Editing a minibinder against a Klebsiella TetR/AcrR regulator

The target is a TetR/AcrR family transcriptional regulator from Klebsiella pneumoniae.

Target sequence: MARPTLHDKSETLGRAIHVFWRKGFSNTSIKDLEMALDMRPGSIYASFDSKAGLFTQALSVYATHQADKTRSVIQAQQNPLDGLLTLLCCFAQEKPDGQPSYACFLVKSLLEMENDEGEMKNLIRQHLLTMESIFGEYFQ

Starting binder: SKLLKALKENPEYYEKIKKELEKAMKVWQNFLKKQGKKFSREETAKIMKSLGFDTEKLLKEFDKQ

Nothing here is measured in a lab: every structure and every outcome is a computed prediction.

1. Problem: The binder's Phe31 rests against the target's Gln99, Pro100, Cys104 and Lys108. Does F31T damage predicted binding? Solution: It doesn't; modelled binding is stable. Thr31 keeps only Cys104, which the binder's Trp28 now also touches. A large ring seems dispensable here, but with no gain, the starting design stays.

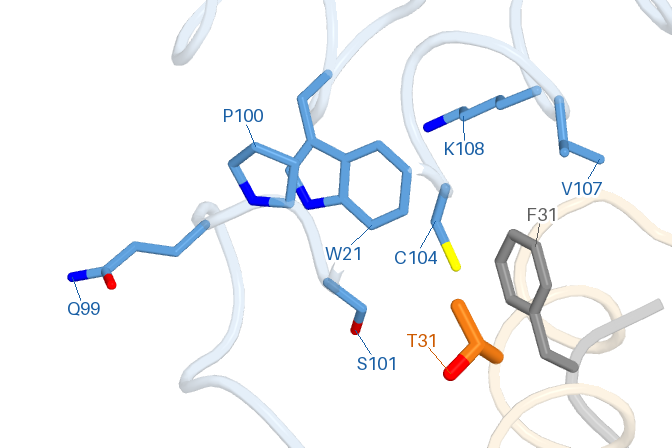
F31T near target Pro100, Cys104 and Lys108, with the old side chain gray, the new one orange and target residues blue. Only one of the repeated predictions is pictured each time, with dashes for its possible hydrogen bonds; the text goes by what most predictions agree on, which may be fewer bonds.

2. Problem: The binder's Leu21 touches target Leu88, Leu32 grazes Val107 and Leu111, and Leu51 meets Phe91, Ala103 and Val107. True or false: L21I/L32K/L51A changes predicted binding very little. Solution: False; it deteriorates sharply, leaving no reliable modelled complex. Lost hydrophobic packing is a plausible cause, though no single edit can be blamed.

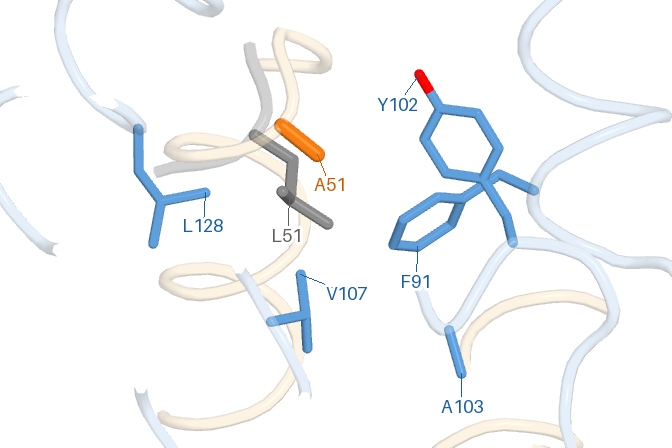
L51A with target Phe91, Ala103 and Val107.

3. Problem: The binder's Leu7 touches target Leu81, and Ala24 faces Phe91 and Ala92. Its Trp28 lies against Phe91, Pro100 and Val107 and hydrogen-bonds to the Phe91 backbone. True or false: L7I/A24E/W28F is predicted to bind less tightly than the best design so far. Solution: True, far less tightly, with no convincing placement. Phenylalanine lacks tryptophan's hydrogen-bonding NH and glutamate brings charge to a nonpolar spot, but this mutant cannot separate the effects.

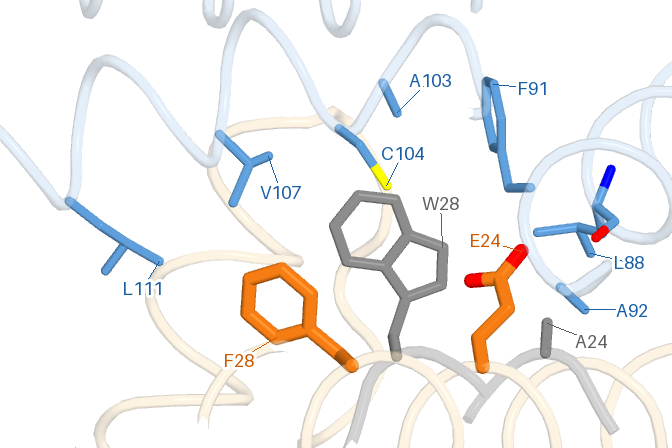
W28F and A24E around target Phe91, Ala92 and Val107.

4. Problem: Lys49, in a binder loop, just brushes target Glu132. What is the expected binding outcome of K49F? Solution: Probably improved binding. Phe49 reaches the target's Leu88 and Phe91, while the binder's Leu51 and Phe53 give up some packing. Burying a ring in this greasy patch likely repays those losses. K49F is carried forward.

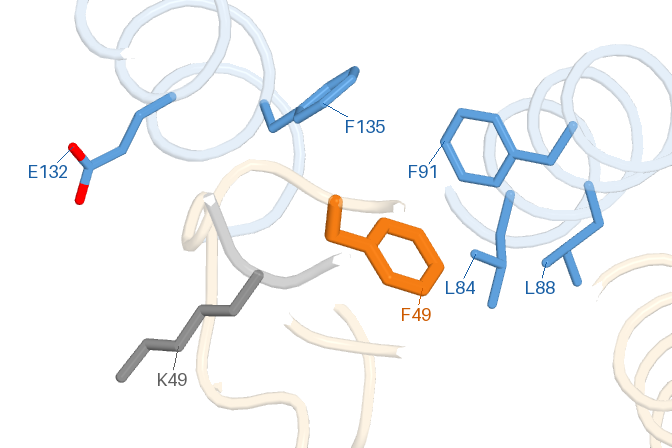
K49F with target Leu88, Phe91 and Glu132.

5. Problem: The binder's Val27 sits against target Ala92, Glu94 and Pro100. Does V27Y leave predicted binding better or worse than in the best design so far? Solution: Worse. Tyr27 gains Gln93 but loses Pro100, and the salt bridge from binder Lys37 to target Glu114 disappears. The ring may be too large to nestle where valine does.

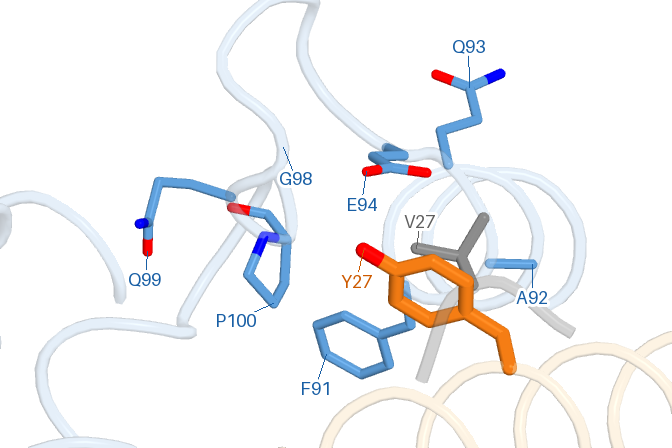
V27Y with target Ala92, Gln93, Glu94 and Pro100.

6. Problem: Assess whether V27K, replacing the same binder valine beside target Ala92, Glu94 and Pro100, damages predicted binding. Solution: It does; modelled binding suffers. Lys27 touches Ala92 and Glu94 without forming a salt bridge. Like tyrosine it loses Pro100, which suggests that a compact nonpolar side chain fits best.

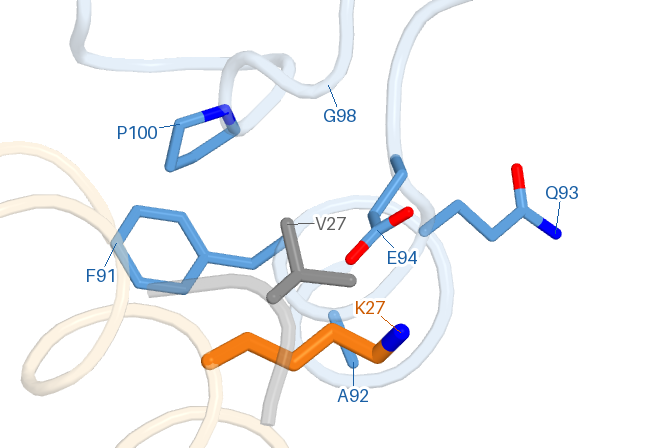
V27K with target Ala92, Glu94 and Pro100.

7. Problem: Lys2, in the binder's first helix, touches target Gln140. True or false: K2W hardly changes predicted binding. Solution: False; it deteriorates. Trp2 finds the target's Phe135, Gly136 and Phe139, but the binder's Phe31, Gln35 and Phe49 lose packing. The new ring may gain its place at the expense of the fit elsewhere.

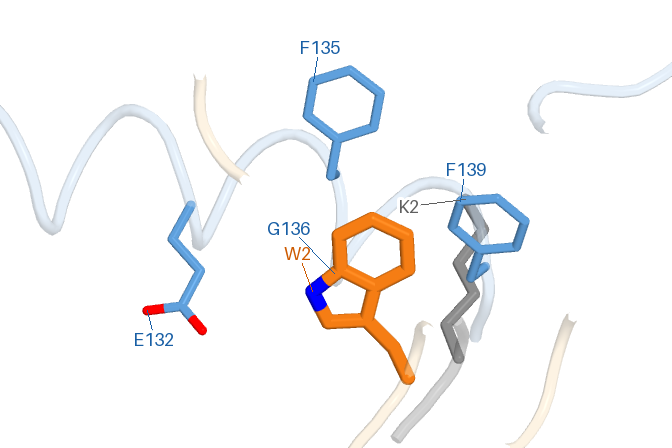
K2W near target Phe135, Gly136 and Phe139, with the old binder laid onto the new pose.

8. Problem: The binder's Glu20 lies along target Leu85, Leu88 and Cys89. True or false: the E20Q mutant is predicted to bind less tightly than the best design so far. Solution: True. Gln20 keeps Leu85 and Cys89 but lets go of Leu88. The side chains are nearly the same shape, so charge may matter, though the contacts offer no clear explanation.

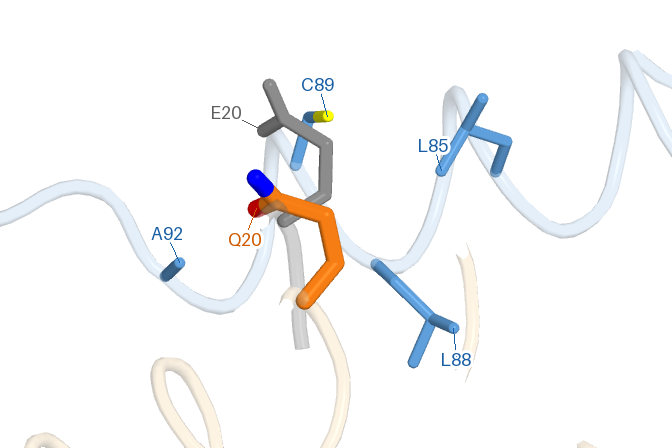
E20Q with target Leu85, Leu88 and Cys89.

9. Problem: The binder's Glu20 touches target Leu85, Leu88 and Cys89, Phe31 touches Pro100, Cys104 and Lys108, and Phe53 now has no stable contact. What is the expected outcome of E20R/F31L/F53M? Solution: Probably greatly diminished binding, with no trustworthy complex. Reversing the charge at position 20 is a suspect, given E20Q, but it is not tested alone.

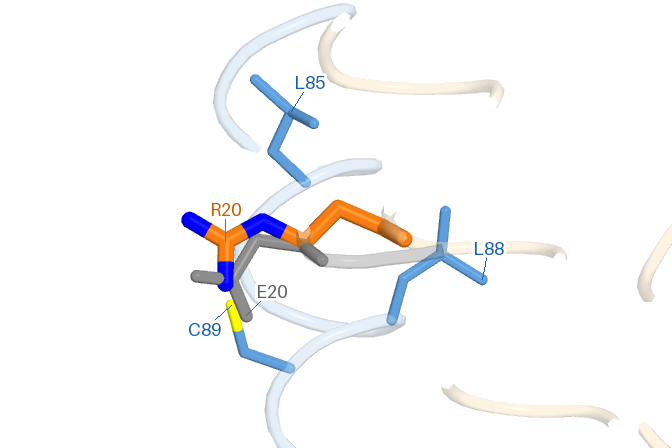
E20R with target Leu85, Leu88 and Cys89.

10. Problem: Ala24, in the binder's second helix, faces target Phe91 and Ala92. Is predicted binding better or worse with A24F? Solution: Much worse. Phe24 touches the same residues, but the binder's Val27 leaves Ala92 and Trp28 loses its hydrogen bond to the Phe91 backbone. The ring probably wedges apart closely fitted surfaces.

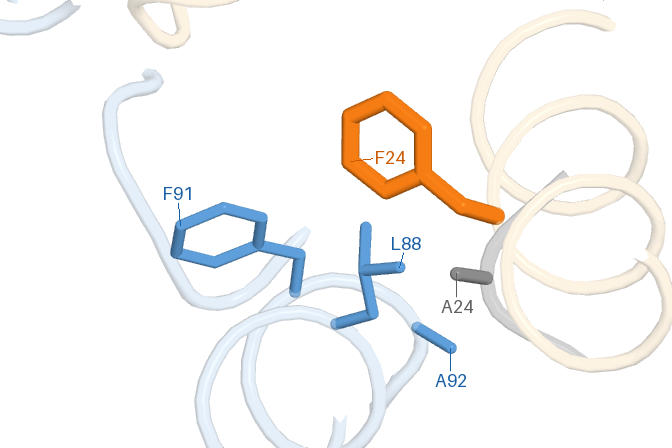
A24F with target Leu88, Phe91 and Ala92.

11. Problem: The binder's Leu21 contacts target Leu88. Assess whether L21Y damages predicted binding. Solution: It doesn't; modelled binding improves. Tyr21 stays on Leu88 while the binder's Glu20 slips off it. Elsewhere, binder Leu3 gains target Leu81, Phe31 gains Val107 and Phe49 gains Ala103, so the broader ring may seat the whole binder better. L21Y joins K49F in the best design so far.

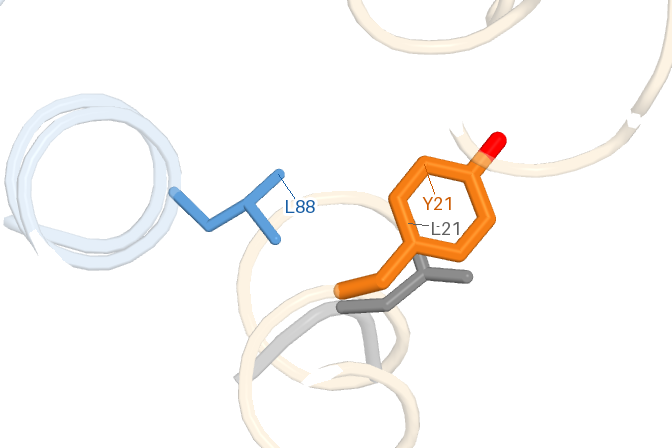
L21Y beside target Leu88.

12. Problem: Ile47, in the binder's third helix, touches target Val107. True or false: I47Y changes predicted binding very little. Solution: True. Tyr47 keeps Val107 and adds Leu111, while binder Phe49 loses target Leu106. There seems to be room for a ring but no net reward, so Ile47 stays.

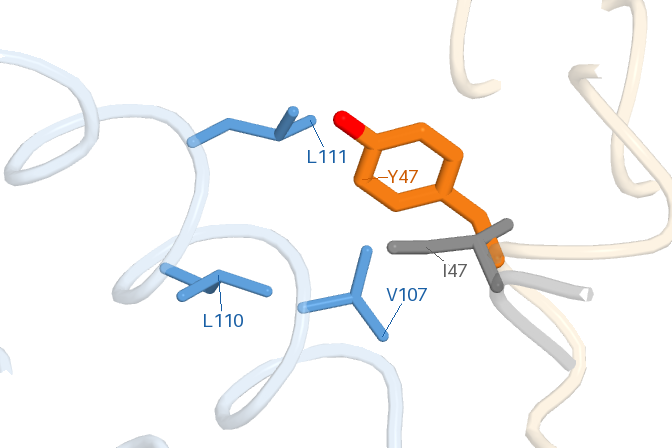
I47Y with target Val107, Leu110 and Leu111.

13. Problem: The binder's Lys16 leans on target Leu85. True or false: the K16F mutant is predicted to bind less tightly than the best design so far. Solution: True, and by a wide margin. No dependable complex emerges, so contacts cannot explain the result. Perhaps flexible lysine can cover the leucine while keeping its charged tip in water, which a rigid ring cannot imitate.

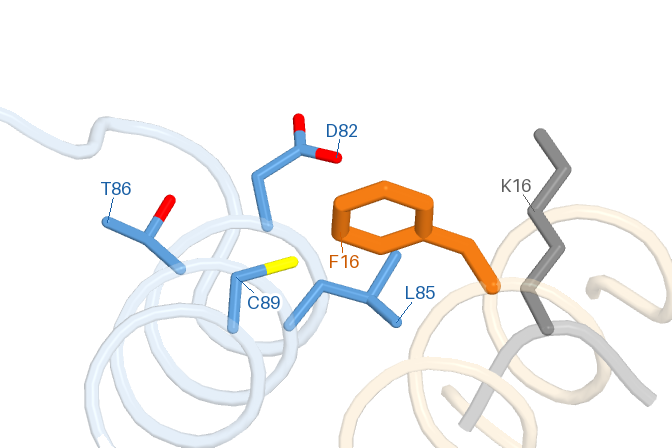
K16F near target Asp82, Leu85 and Cys89, with the mutant laid onto the earlier design's pose.

14. Problem: The binder's Lys46 and Phe53 make no lasting target contact, and Asp54 only skims target Phe139. What is the expected outcome of K46H/F53S/D54K? Solution: Probably improved binding. His46 and Ser53 still have no steady partner, but Lys54 lies along the target's Phe135, Gly136 and Phe139. Binder Leu58 also reaches Phe139. Lysine's long hydrocarbon stem may suit this aromatic surface better than aspartate, though the credit cannot be divided. All three edits are kept.

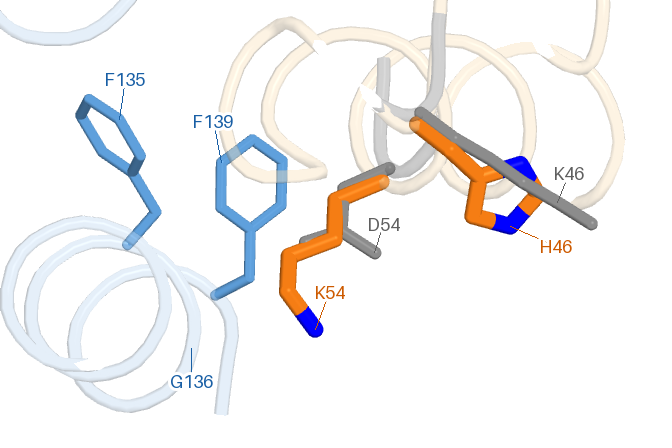
D54K and K46H, with target Phe135, Gly136 and Phe139.

15. Problem: The binder's Tyr13 hydrogen-bonds to target Asn79 and Asp82 and packs against Leu81, Asp82 and Leu85. Does Y13H leave predicted binding better or worse? Solution: Neither; it looks about equal. His13 retains the Leu81 packing and the hydrogen bond to Asp82, so a smaller polar ring apparently suffices. Tyr13 remains.

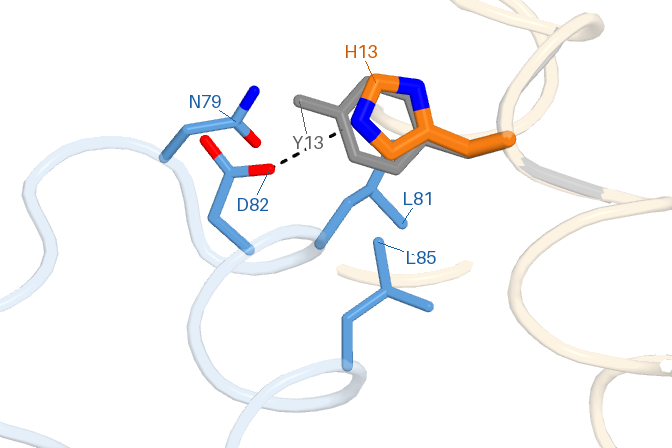
Y13H with target Asn79, Leu81, Asp82 and Leu85.

16. Problem: Leu7, in the binder's first helix, rests on target Leu81. Assess whether L7K damages predicted binding. Solution: It does, severely. Lys7 finds no stable partner, the binder shifts, and its Leu3 loses the target's Pro80, Tyr138 and Phe139. The leucine pairing probably holds this helix in place.

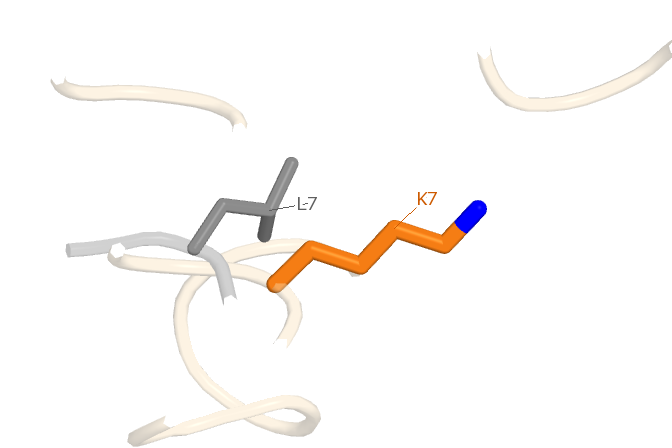
L7K, with the old binder laid onto the new pose and no target residue close enough to draw.

17. Problem: Ser50, in a binder loop, touches and hydrogen-bonds to target Glu132. True or false: S50Y makes little difference to predicted binding. Solution: True. Tyr50 lies against Glu132 without the hydrogen bond, suggesting that the bond contributes little or that packing replaces it. Ser50 stays.

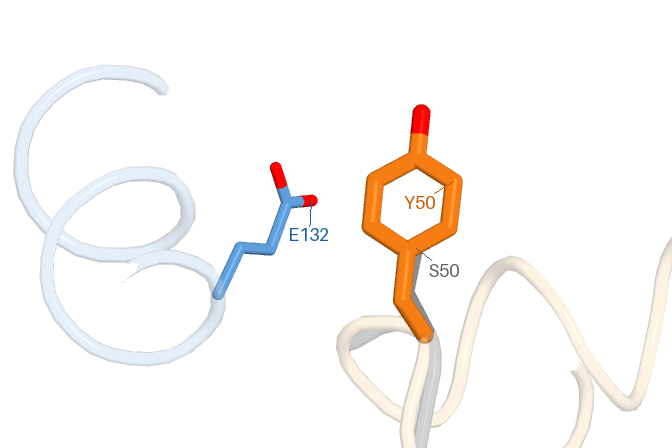
S50Y beside target Glu132.

18. Problem: The binder's Ala24 still faces target Phe91 and Ala92. True or false: with A24E alone, predicted binding is weaker than in the best design so far. Solution: True, far weaker, with no credible complex. Both glutamate and phenylalanine fare badly here, pointing to a lack of room, and burying a charge probably adds to the cost. This edit may also account for the loss seen with L7I/A24E/W28F.

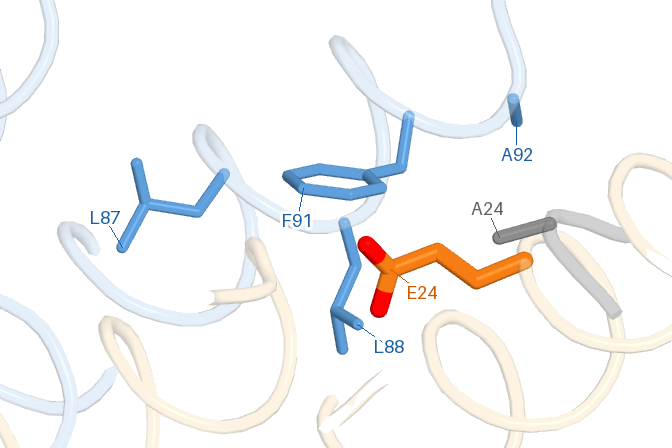
A24E near target Leu88, Phe91 and Ala92, with the mutant laid onto the earlier design's pose.

The best design overall carries L21Y/K46H/K49F/F53S/D54K. Its interface is modelled confidently, and it is predicted to bind far better than the starting binder.

Final binder: SKLLKALKENPEYYEKIKKEYEKAMKVWQNFLKKQGKKFSREETAHIMFSLGSKTEKLLKEFDKQ

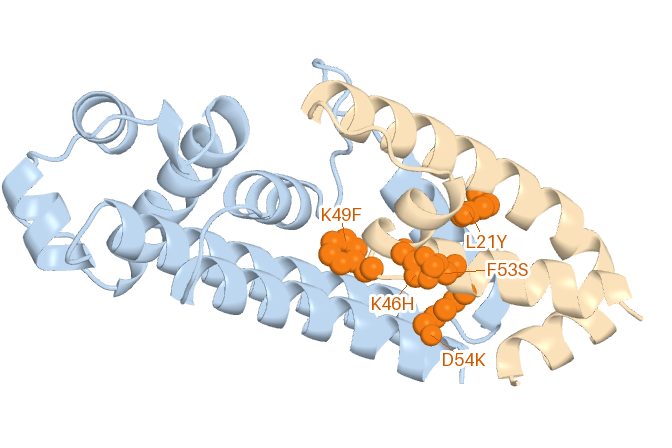
The final complex, with the target pale blue, the binder pale orange and the changed side chains as orange spheres.

So what does this target want? The predictions favor close coverage of its hydrophobic face. On the binder, that means leucine at 7 against target Leu81, tyrosine at 21 over Leu88, and phenylalanine at 49, which ends up among Phe91, Ala103, Leu106, Val107, Leu128, Met131 and Phe135. The binder's Trp28 and Leu51 also pack against Phe91, though neither is tested alone, and Lys54 appears to suit the patch around Phe135 and Phe139.

Elsewhere, the predictions favor restraint: alanine at binder position 24, compact valine at 27, and the existing Lys16 and Glu20 beside target Leu85. Positions 13, 31, 47 and 50 each tolerate the substitution tried alone there, without gain. They argue against bulk at 24 and 27, lysine at 7, and rings at 2 and 16. An added aromatic seems to help only where there is room to seat it without disturbing the rest of the interface.